# Designing a nanobody against a Pyramidobacter VRR-NUC protein

The target is a VRR-NUC domain-containing protein from Pyramidobacter.

Target sequence: MLEKDLEKYFNAAAERKGYMSLKFVSPAWRGVPDRIVFGAGRCYLVEFKNGLEGRLSKLQEFMFWRFKIRGFPVTVLRTKEEVDLFVDGLSSVRLSASGDRVDP

Starting nanobody, numbered sequentially along the chain: QVQLVESGGGSVQAGGSLRLSCAASGSTALIATVGWFRQAPGKEREGVAALNINLGRTYYANSVKGRFTVSLDNAKNTVYLQMNSLKPEDTALYYCAALDTLTKYLLKPSEYDYWGQGTQVTVSA

Predicted starting complex, target first:
Amino acid sequence: MLEKDLEKYFNAAAERKGYMSLKFVSPAWRGVPDRIVFGAGRCYLVEFKNGLEGRLSKLQEFMFWRFKIRGFPVTVLRTKEEVDLFVDGLSSVRLSASGDRVDP
Amino acid sequence: QVQLVESGGGSVQAGGSLRLSCAASGSTALIATVGWFRQAPGKEREGVAALNINLGRTYYANSVKGRFTVSLDNAKNTVYLQMNSLKPEDTALYYCAALDTLTKYLLKPSEYDYWGQGTQVTVSA
Repeated sequence: MLEKDLEKYFNAAAERKGYMSLKFVSPAWRGVPDRIVFGAGRCYLVEFKNGLEGRLSKLQEFMFWRFKIRGFPVTVLRTKEEVDLFVDGLSSVRLSASGDRVDP
Repeated sequence: QVQLVESGGGSVQAGGSLRLSCAASGSTALIATVGWFRQAPGKEREGVAALNINLGRTYYANSVKGRFTVSLDNAKNTVYLQMNSLKPEDTALYYCAALDTLTKYLLKPSEYDYWGQGTQVTVSA
């Protein structure tokens, strides 16, 4: 499975649980994870890796460590099974017809 | 290359408490799952408690529910096991273990790649 296909699969699964997944872009800082994900009052950082690219670069390792020590460990997802396990573990978020948050 | 070092073991009377620590070092950025395991003499190693680091979800063996609590300090790269209301049957060598993926089988020893050397817990009647 291509990395872009895994990311698309993740975004669909997270959205079904009411989570907003955004592409994480930092022009000044290299090595940020692929996505920042919001829901249920939580923020998650997610990186996708596939096949021979299953390793973090040195830049990514340092940047991910910087997030981790501030309480935002980056989740690295490599397979559909890992995506399913992660998303199944998220608390569901239901929104009203107006888009306001509704706790289950 | 992850190294795990347990500490906090010792001897205590039944009803007492101990707090175990598992300090992680090395390439820890990818660690997703941490588990506590124990092995009494002549018995198989068994899962006690586990934590999914990123989701914050905790899992416990039925024999320790309500008595043991697992927690994490991300800044210190340290996982804790608070053990309350200790019983003689809790006597064992306690190990922490880590895995850089997610798993359904968080209390299964065969799932884990990195292991500490263990710390002894002895609970006397």

Every structure and binding effect described here is a prediction, and none has been measured.

## Trial 1: Asp100Gln

Swapping in Asp100Gln is predicted to leave the nanobody about as good a binder as the starting design, our reference. In CDR3, Asp100 hydrogen-bonds through its backbone to the target's Arg78, while glutamine only grazes that residue. Neither the bond nor the negative charge seems essential, and we keep aspartate.

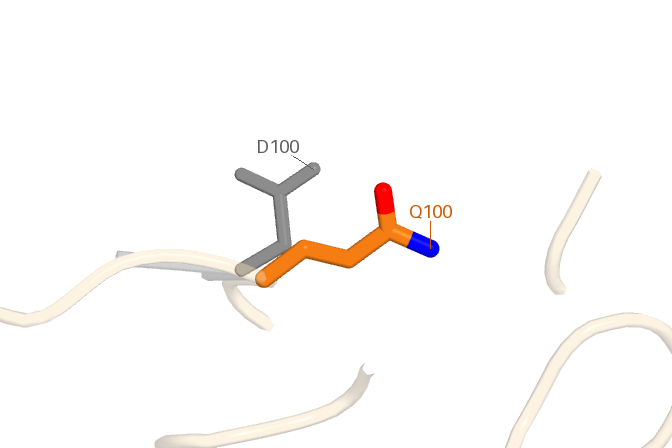
Asp100Gln, with the old side chain in gray and the new one in orange; target residues are blue in these close-ups, but none is near enough to appear here. Only one of the repeated predictions is pictured each time, with dashes for its possible hydrogen bonds; the text counts only contacts that most of the models share.

## Trial 2: Arg57Gln

Per the model, Arg57Gln probably leaves recognition of the target intact. Arg57, in CDR2, rests against the target's Gly89 and hydrogen-bonds to its backbone. Glutamine does both, which suggests that a neutral hydrogen-bond donor serves as well as a charged one. The reference stays as it is.

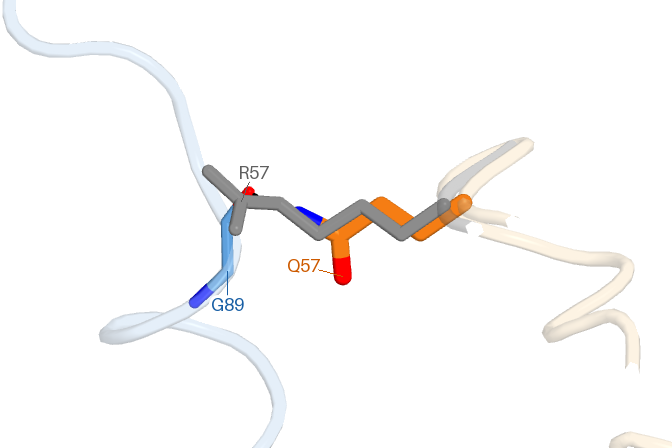
Arg57Gln, shown with the target's Gly89.

## Trial 3: Thr101Tyr

Applied to this binder, Thr101Tyr is predicted to be beneficial for binding. Threonine and tyrosine at this CDR3 position both only brush the target's Arg78 and Glu82. The difference appears next door, where the binder's Leu102 gains a backbone hydrogen bond to Glu82. Perhaps the larger ring helps settle the loop against the target's helix. This design becomes the reference.

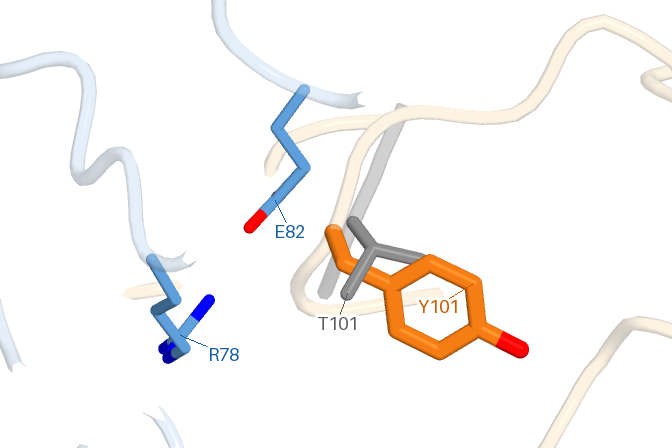
Thr101Tyr, shown with the target's Arg78 and Glu82.

## Trial 4: Thr103Leu

Swapped into the reference, Thr103Leu makes little difference to predicted binding. Like threonine, leucine at this CDR3 position hardly reaches the target's Leu85. The binder's Tyr101 now packs against Arg78 and Glu82, and its Lys104 against Leu85, but these additions bring no clear benefit. We keep threonine.

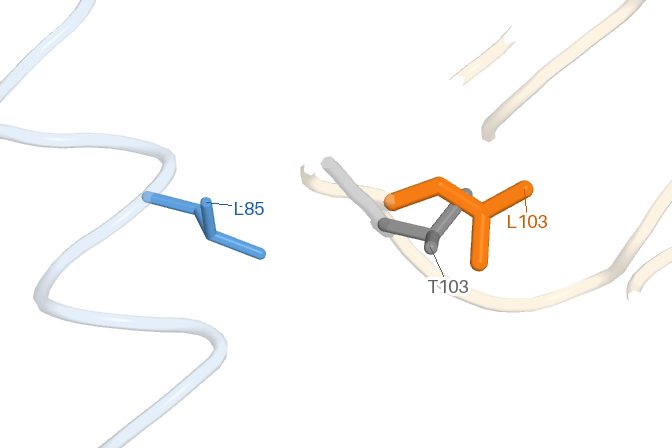
Thr103Leu, shown with the target's Leu85.

## Trial 5: Lys104Pro

With Lys104Pro present, the binder's hold on the target is expected to loosen sharply. Lys104, in CDR3, only skims the target's Leu85, yet with proline the model cannot place the binder reliably. So light a contact hardly explains the loss. Proline restricts the backbone and removes its amide hydrogen, so it may disrupt the loop's shape. Lysine stays.

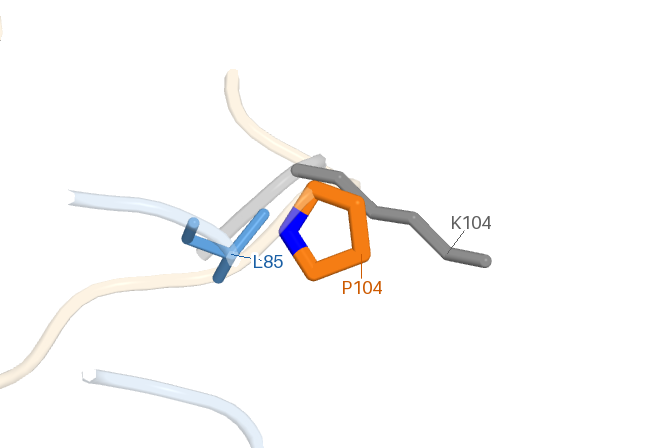
Lys104Pro, shown with the target's Leu85.

## Trial 6: Thr28Ile/Asn54Tyr

Swapping in Thr28Ile/Asn54Tyr is predicted to make the nanobody a stronger binder. In CDR1, position 28 trades a backbone hydrogen bond to the target's Lys68 for packing against Trp65, a natural partner for isoleucine. In CDR2, Asn54 lies against the target's Pro73 and Thr75 and hydrogen-bonds to the latter. Tyrosine instead packs against Val74, Thr75 and Phe86, and hydrogen-bonds to the backbone of Val76.

Both substitutions bring nonpolar surface to aromatic target residues, which plausibly helps, although we cannot divide the credit. Both enter the reference.

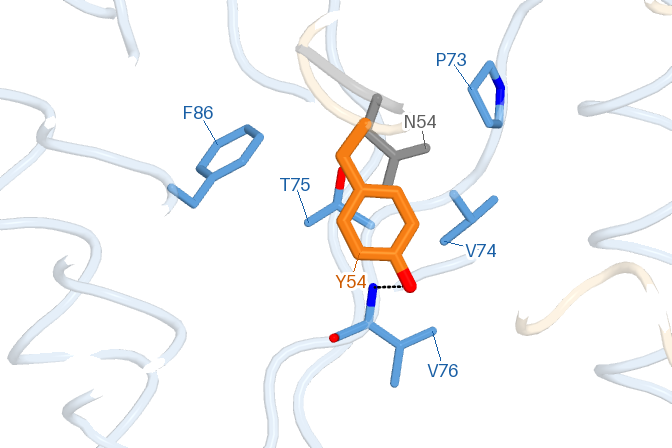
Asn54Tyr, shown with the target's Pro73, Val74, Thr75, Val76 and Phe86.

## Trial 7: Gly56Asn

Per the model, Gly56Asn probably leaves recognition of the target unchanged. Neither residue at this CDR2 position makes lasting contact with the target, so the added amide apparently has nothing to engage. Glycine remains.

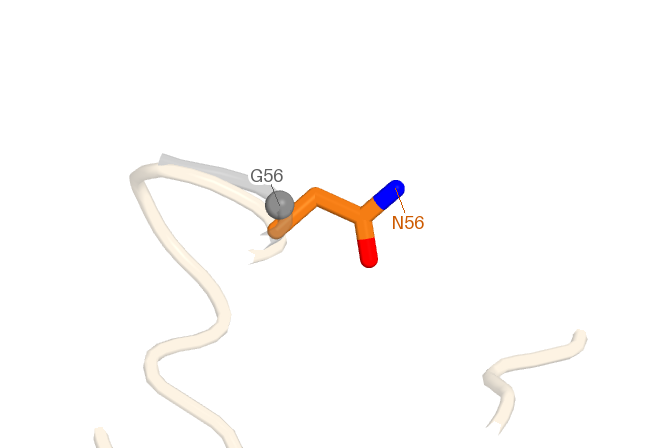
Gly56Asn, with no target residue near enough to be drawn.

## Trial 8: Ile53Tyr/Tyr54Leu

Applied to the reference, Ile53Tyr/Tyr54Leu is predicted to be detrimental to binding. In CDR2, Ile53 sits against the target's Pro73, whereas tyrosine there lies against Lys68. Leu54 packs against the target's Pro73 and Thr75, but gives up Val74, Phe86 and the hydrogen bond to Val76. Leucine lacks tyrosine's reach and hydroxyl, which may explain the decline, though position 53 could also contribute. We keep neither substitution.

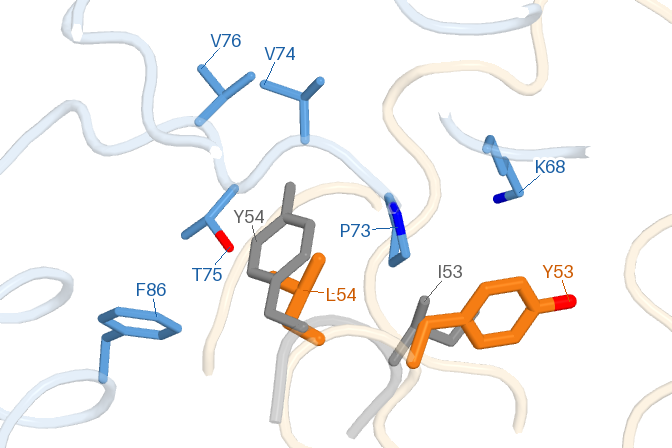
Ile53Tyr/Tyr54Leu, shown with the target's Lys68, Pro73, Val74, Thr75, Val76 and Phe86.

## Trial 9: Ile53Gly/Thr103Ser

Swapped into the reference, Ile53Gly/Thr103Ser leaves predicted binding about the same. Glycine retains only a faint touch on the target's Pro73, and serine, like threonine, just grazes Leu85. Meanwhile the binder's Leu55 gains packing against the target's Tyr44, and its framework residue Asn74 against Lys68. Either the isoleucine contributes little or these contacts compensate. The reference is unchanged.

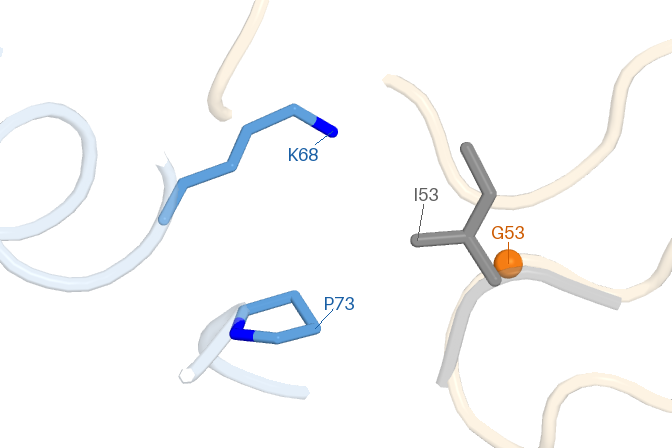
Ile53Gly, shown with the target's Lys68 and Pro73.

## Trial 10: Tyr54Asn/Asp100Glu

With Tyr54Asn/Asp100Glu present, the binder's hold is expected to loosen. Asn54 returns to its original contacts with the target's Pro73 and Thr75, losing Val74, Phe86 and the bond to Val76. Glu100 preserves both aspartate's charge and its backbone hydrogen bond to Arg78. Losing the tyrosine is therefore the likelier cause, although this pair does not isolate it. Neither substitution goes forward.

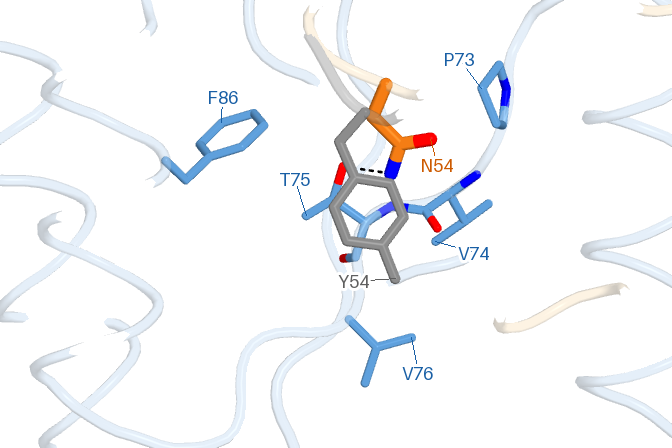
Tyr54Asn, shown with the target's Pro73, Val74, Thr75, Val76 and Phe86.

## Trial 11: Ala29Val

Swapping in Ala29Val is predicted to give us a stronger binder. In CDR1, Ala29 packs against the target's Phe64, and valine extends that contact to Trp65 on the same helix. The binder's Asn74 also gains a hydrogen bond to Lys68. A modestly larger nonpolar side chain seems to fit this aromatic patch more fully, and Val29 joins the reference.

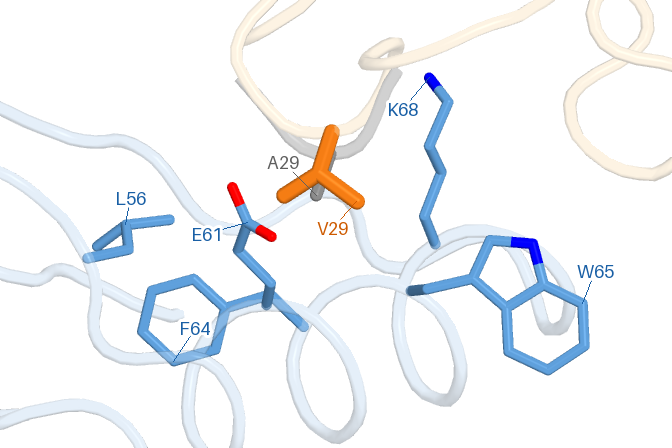
Ala29Val, shown with the target's Leu56, Glu61, Phe64, Trp65 and Lys68.

## Trial 12: Leu30Met/Ile53Tyr

Per the model, Leu30Met/Ile53Tyr probably impairs recognition of the target. In CDR1, Leu30 packs against the target's Leu56 and Val76, while methionine keeps only Leu56. Tyr53 replaces isoleucine's packing on Pro73 with glancing contacts to Lys68 and Pro73. The binder's Asp100 gains a salt bridge to Arg78, apparently too little to offset the poorer nonpolar fit. Either substitution could be responsible, and we drop both.

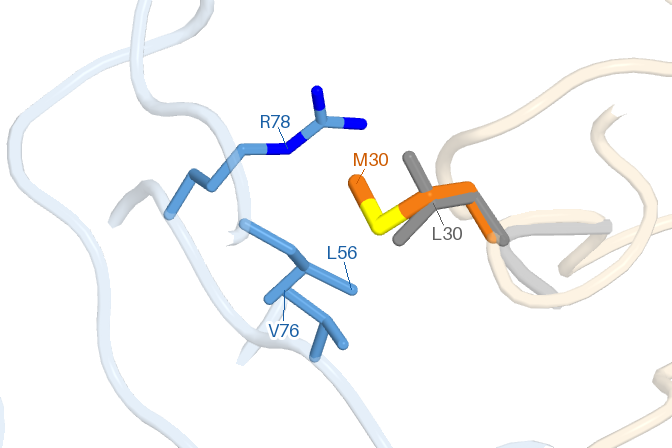
Leu30Met, shown with the target's Leu56, Val76 and Arg78.

## Trial 13: Gly56Asn

Applied to the current reference, Gly56Asn is again predicted to be neutral for binding. Position 56 of the binder still finds no stable partner on the target. Its Asn74 picks up packing against Lys68, without a clear benefit, so we keep glycine.

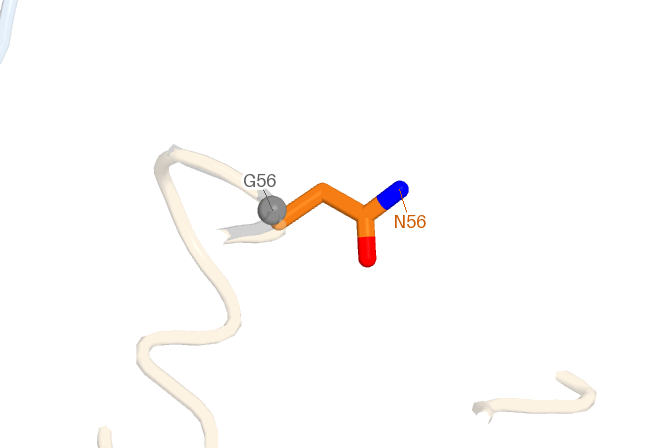
Gly56Asn, with no target residue within drawing range.

## Trial 14: Leu55Val/Leu102Ile

Swapped into the reference, Leu55Val/Leu102Ile is predicted to impair binding. Both positions keep their partners. In CDR2, Val55 still packs against the target's Phe86, Gly89 and Leu90. In CDR3, Ile102 still packs against Leu85 and Phe86 and keeps the backbone bond to Glu82.

Elsewhere, the binder's Ile28 gains contact with Lys68, but Tyr54 loses its hydrogen bond to Val76. Both new side chains branch close to the backbone, and either might nudge the loops enough to break that bond. Both leucines stay.

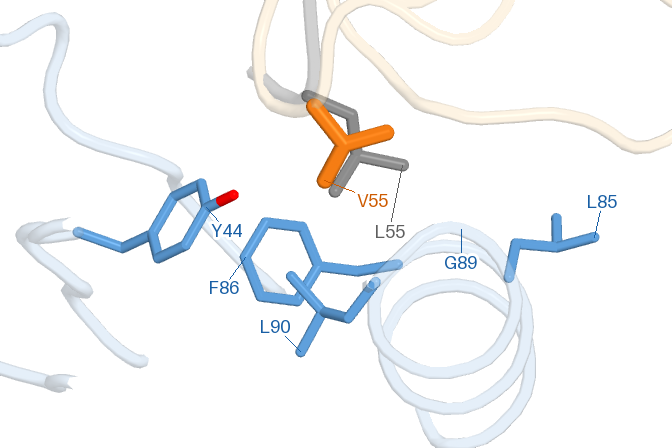
Leu55Val, shown with the target's Tyr44, Leu85, Phe86, Gly89 and Leu90.

## Trial 15: Leu55Gly/Leu99Arg

With Leu55Gly/Leu99Arg present, the binder's hold is expected to tighten. Glycine gives up leucine's packing against the target's Phe86, Gly89 and Leu90, and only brushes Arg42. Position 99, in CDR3, has no persistent target contact as either leucine or arginine.

The binder also shifts on the target. Its Tyr54 leaves the target's Val74, Thr75 and Val76, gains packing against Tyr44, and hydrogen-bonds to the backbone of Phe86. Its Ile28 gains contact with Lys68. Glycine may give the tyrosine room or freedom that leucine and valine do not, but Arg99 could also act indirectly. The pair enters the reference together.

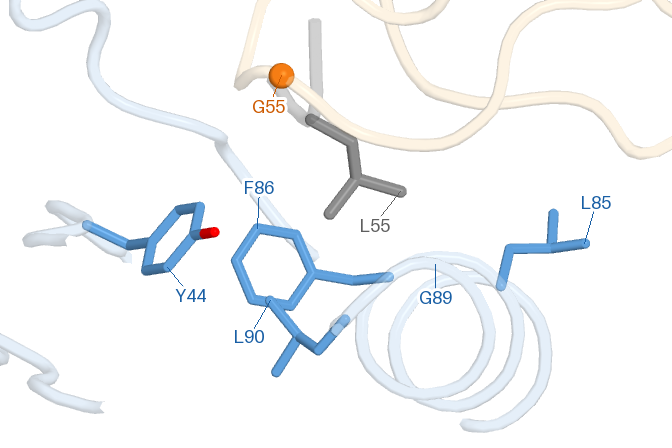
Leu55Gly, shown with the target's Tyr44, Leu85, Phe86, Gly89 and Leu90.

## Trial 16: Val29Phe

Swapping in Val29Phe is predicted to leave the nanobody a much weaker binder. Valine nestles against the target's Phe64 and Trp65, whereas phenylalanine yields no trustworthy model of the complex. Since valine improves on alanine, we can infer a space with room for a small branched side chain but probably not a ring. We keep valine.

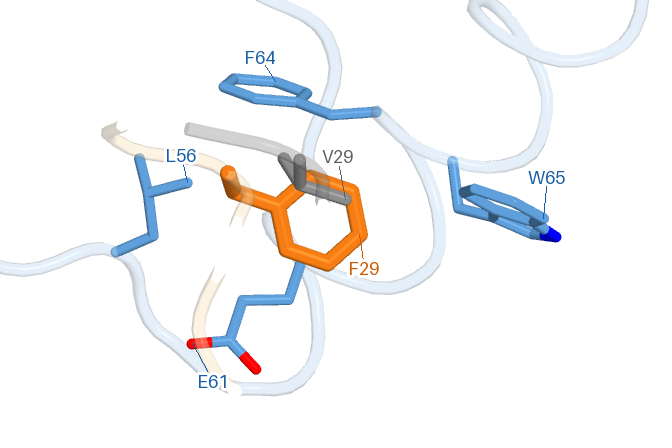
Val29Phe, shown with the target's Leu56, Glu61, Phe64 and Trp65.

## What this target wants from a binder

The best design comes from trial 15 and carries Thr28Ile/Ala29Val/Asn54Tyr/Leu55Gly/Leu99Arg/Thr101Tyr. It is predicted to bind far better than the starting nanobody, and its interface is modelled with confidence.

Final sequence: QVQLVESGGGSVQAGGSLRLSCAASGSIVLIATVGWFRQAPGKEREGVAALNIYGGRTYYANSVKGRFTVSLDNAKNTVYLQMNSLKPEDTALYYCAARDYLTKYLLKPSEYDYWGQGTQVTVSA

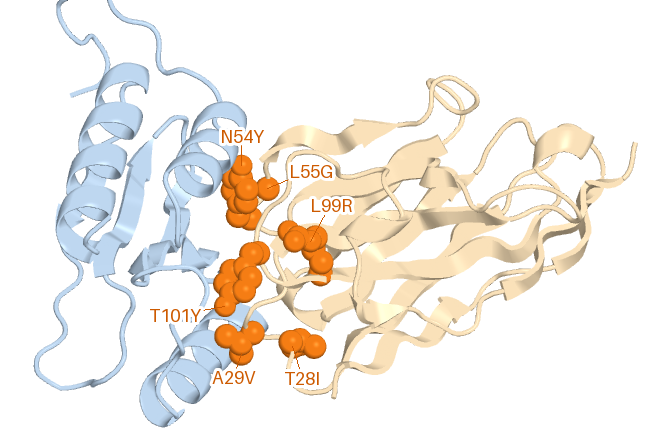
The final complex, with the target in pale blue, the binder in pale orange, and side chains that differ from the start as orange spheres.

The predictions favor a largely nonpolar interface spread across all three CDRs. In CDR1, they favor aliphatic side chains: Ile28 against the target's Lys68, Val29 against Phe64 and Trp65, and Leu30 against Leu56 and Val76. The evidence on size is clearest at position 29.

In CDR2, they favor tyrosine at 54, whose ring meets the target's Tyr44 and Phe86 while the residue hydrogen-bonds to the Phe86 backbone. Beside it, glycine at 55 is favored, though tested only with Arg99. The binder's Ile53 covers the target's Pro73, and framework Asn74 lies against Gly71 and Pro73.

In CDR3, they favor an aromatic Tyr101 against the target's Val76 and Arg78, and a nonpolar Leu102 against Thr75, Leu85 and Phe86, with Lys104 also resting on Leu85. Binder positions 56, 57, 100 and 103 tolerate the modest changes tried, without a predicted gain.

The predictions argue most strongly against phenylalanine at 29 and proline at 104. They also disfavor the pairs that remove Tyr54, introduce Tyr53, or combine Val55 with Ile102, although there the blame cannot be pinned on a single substitution.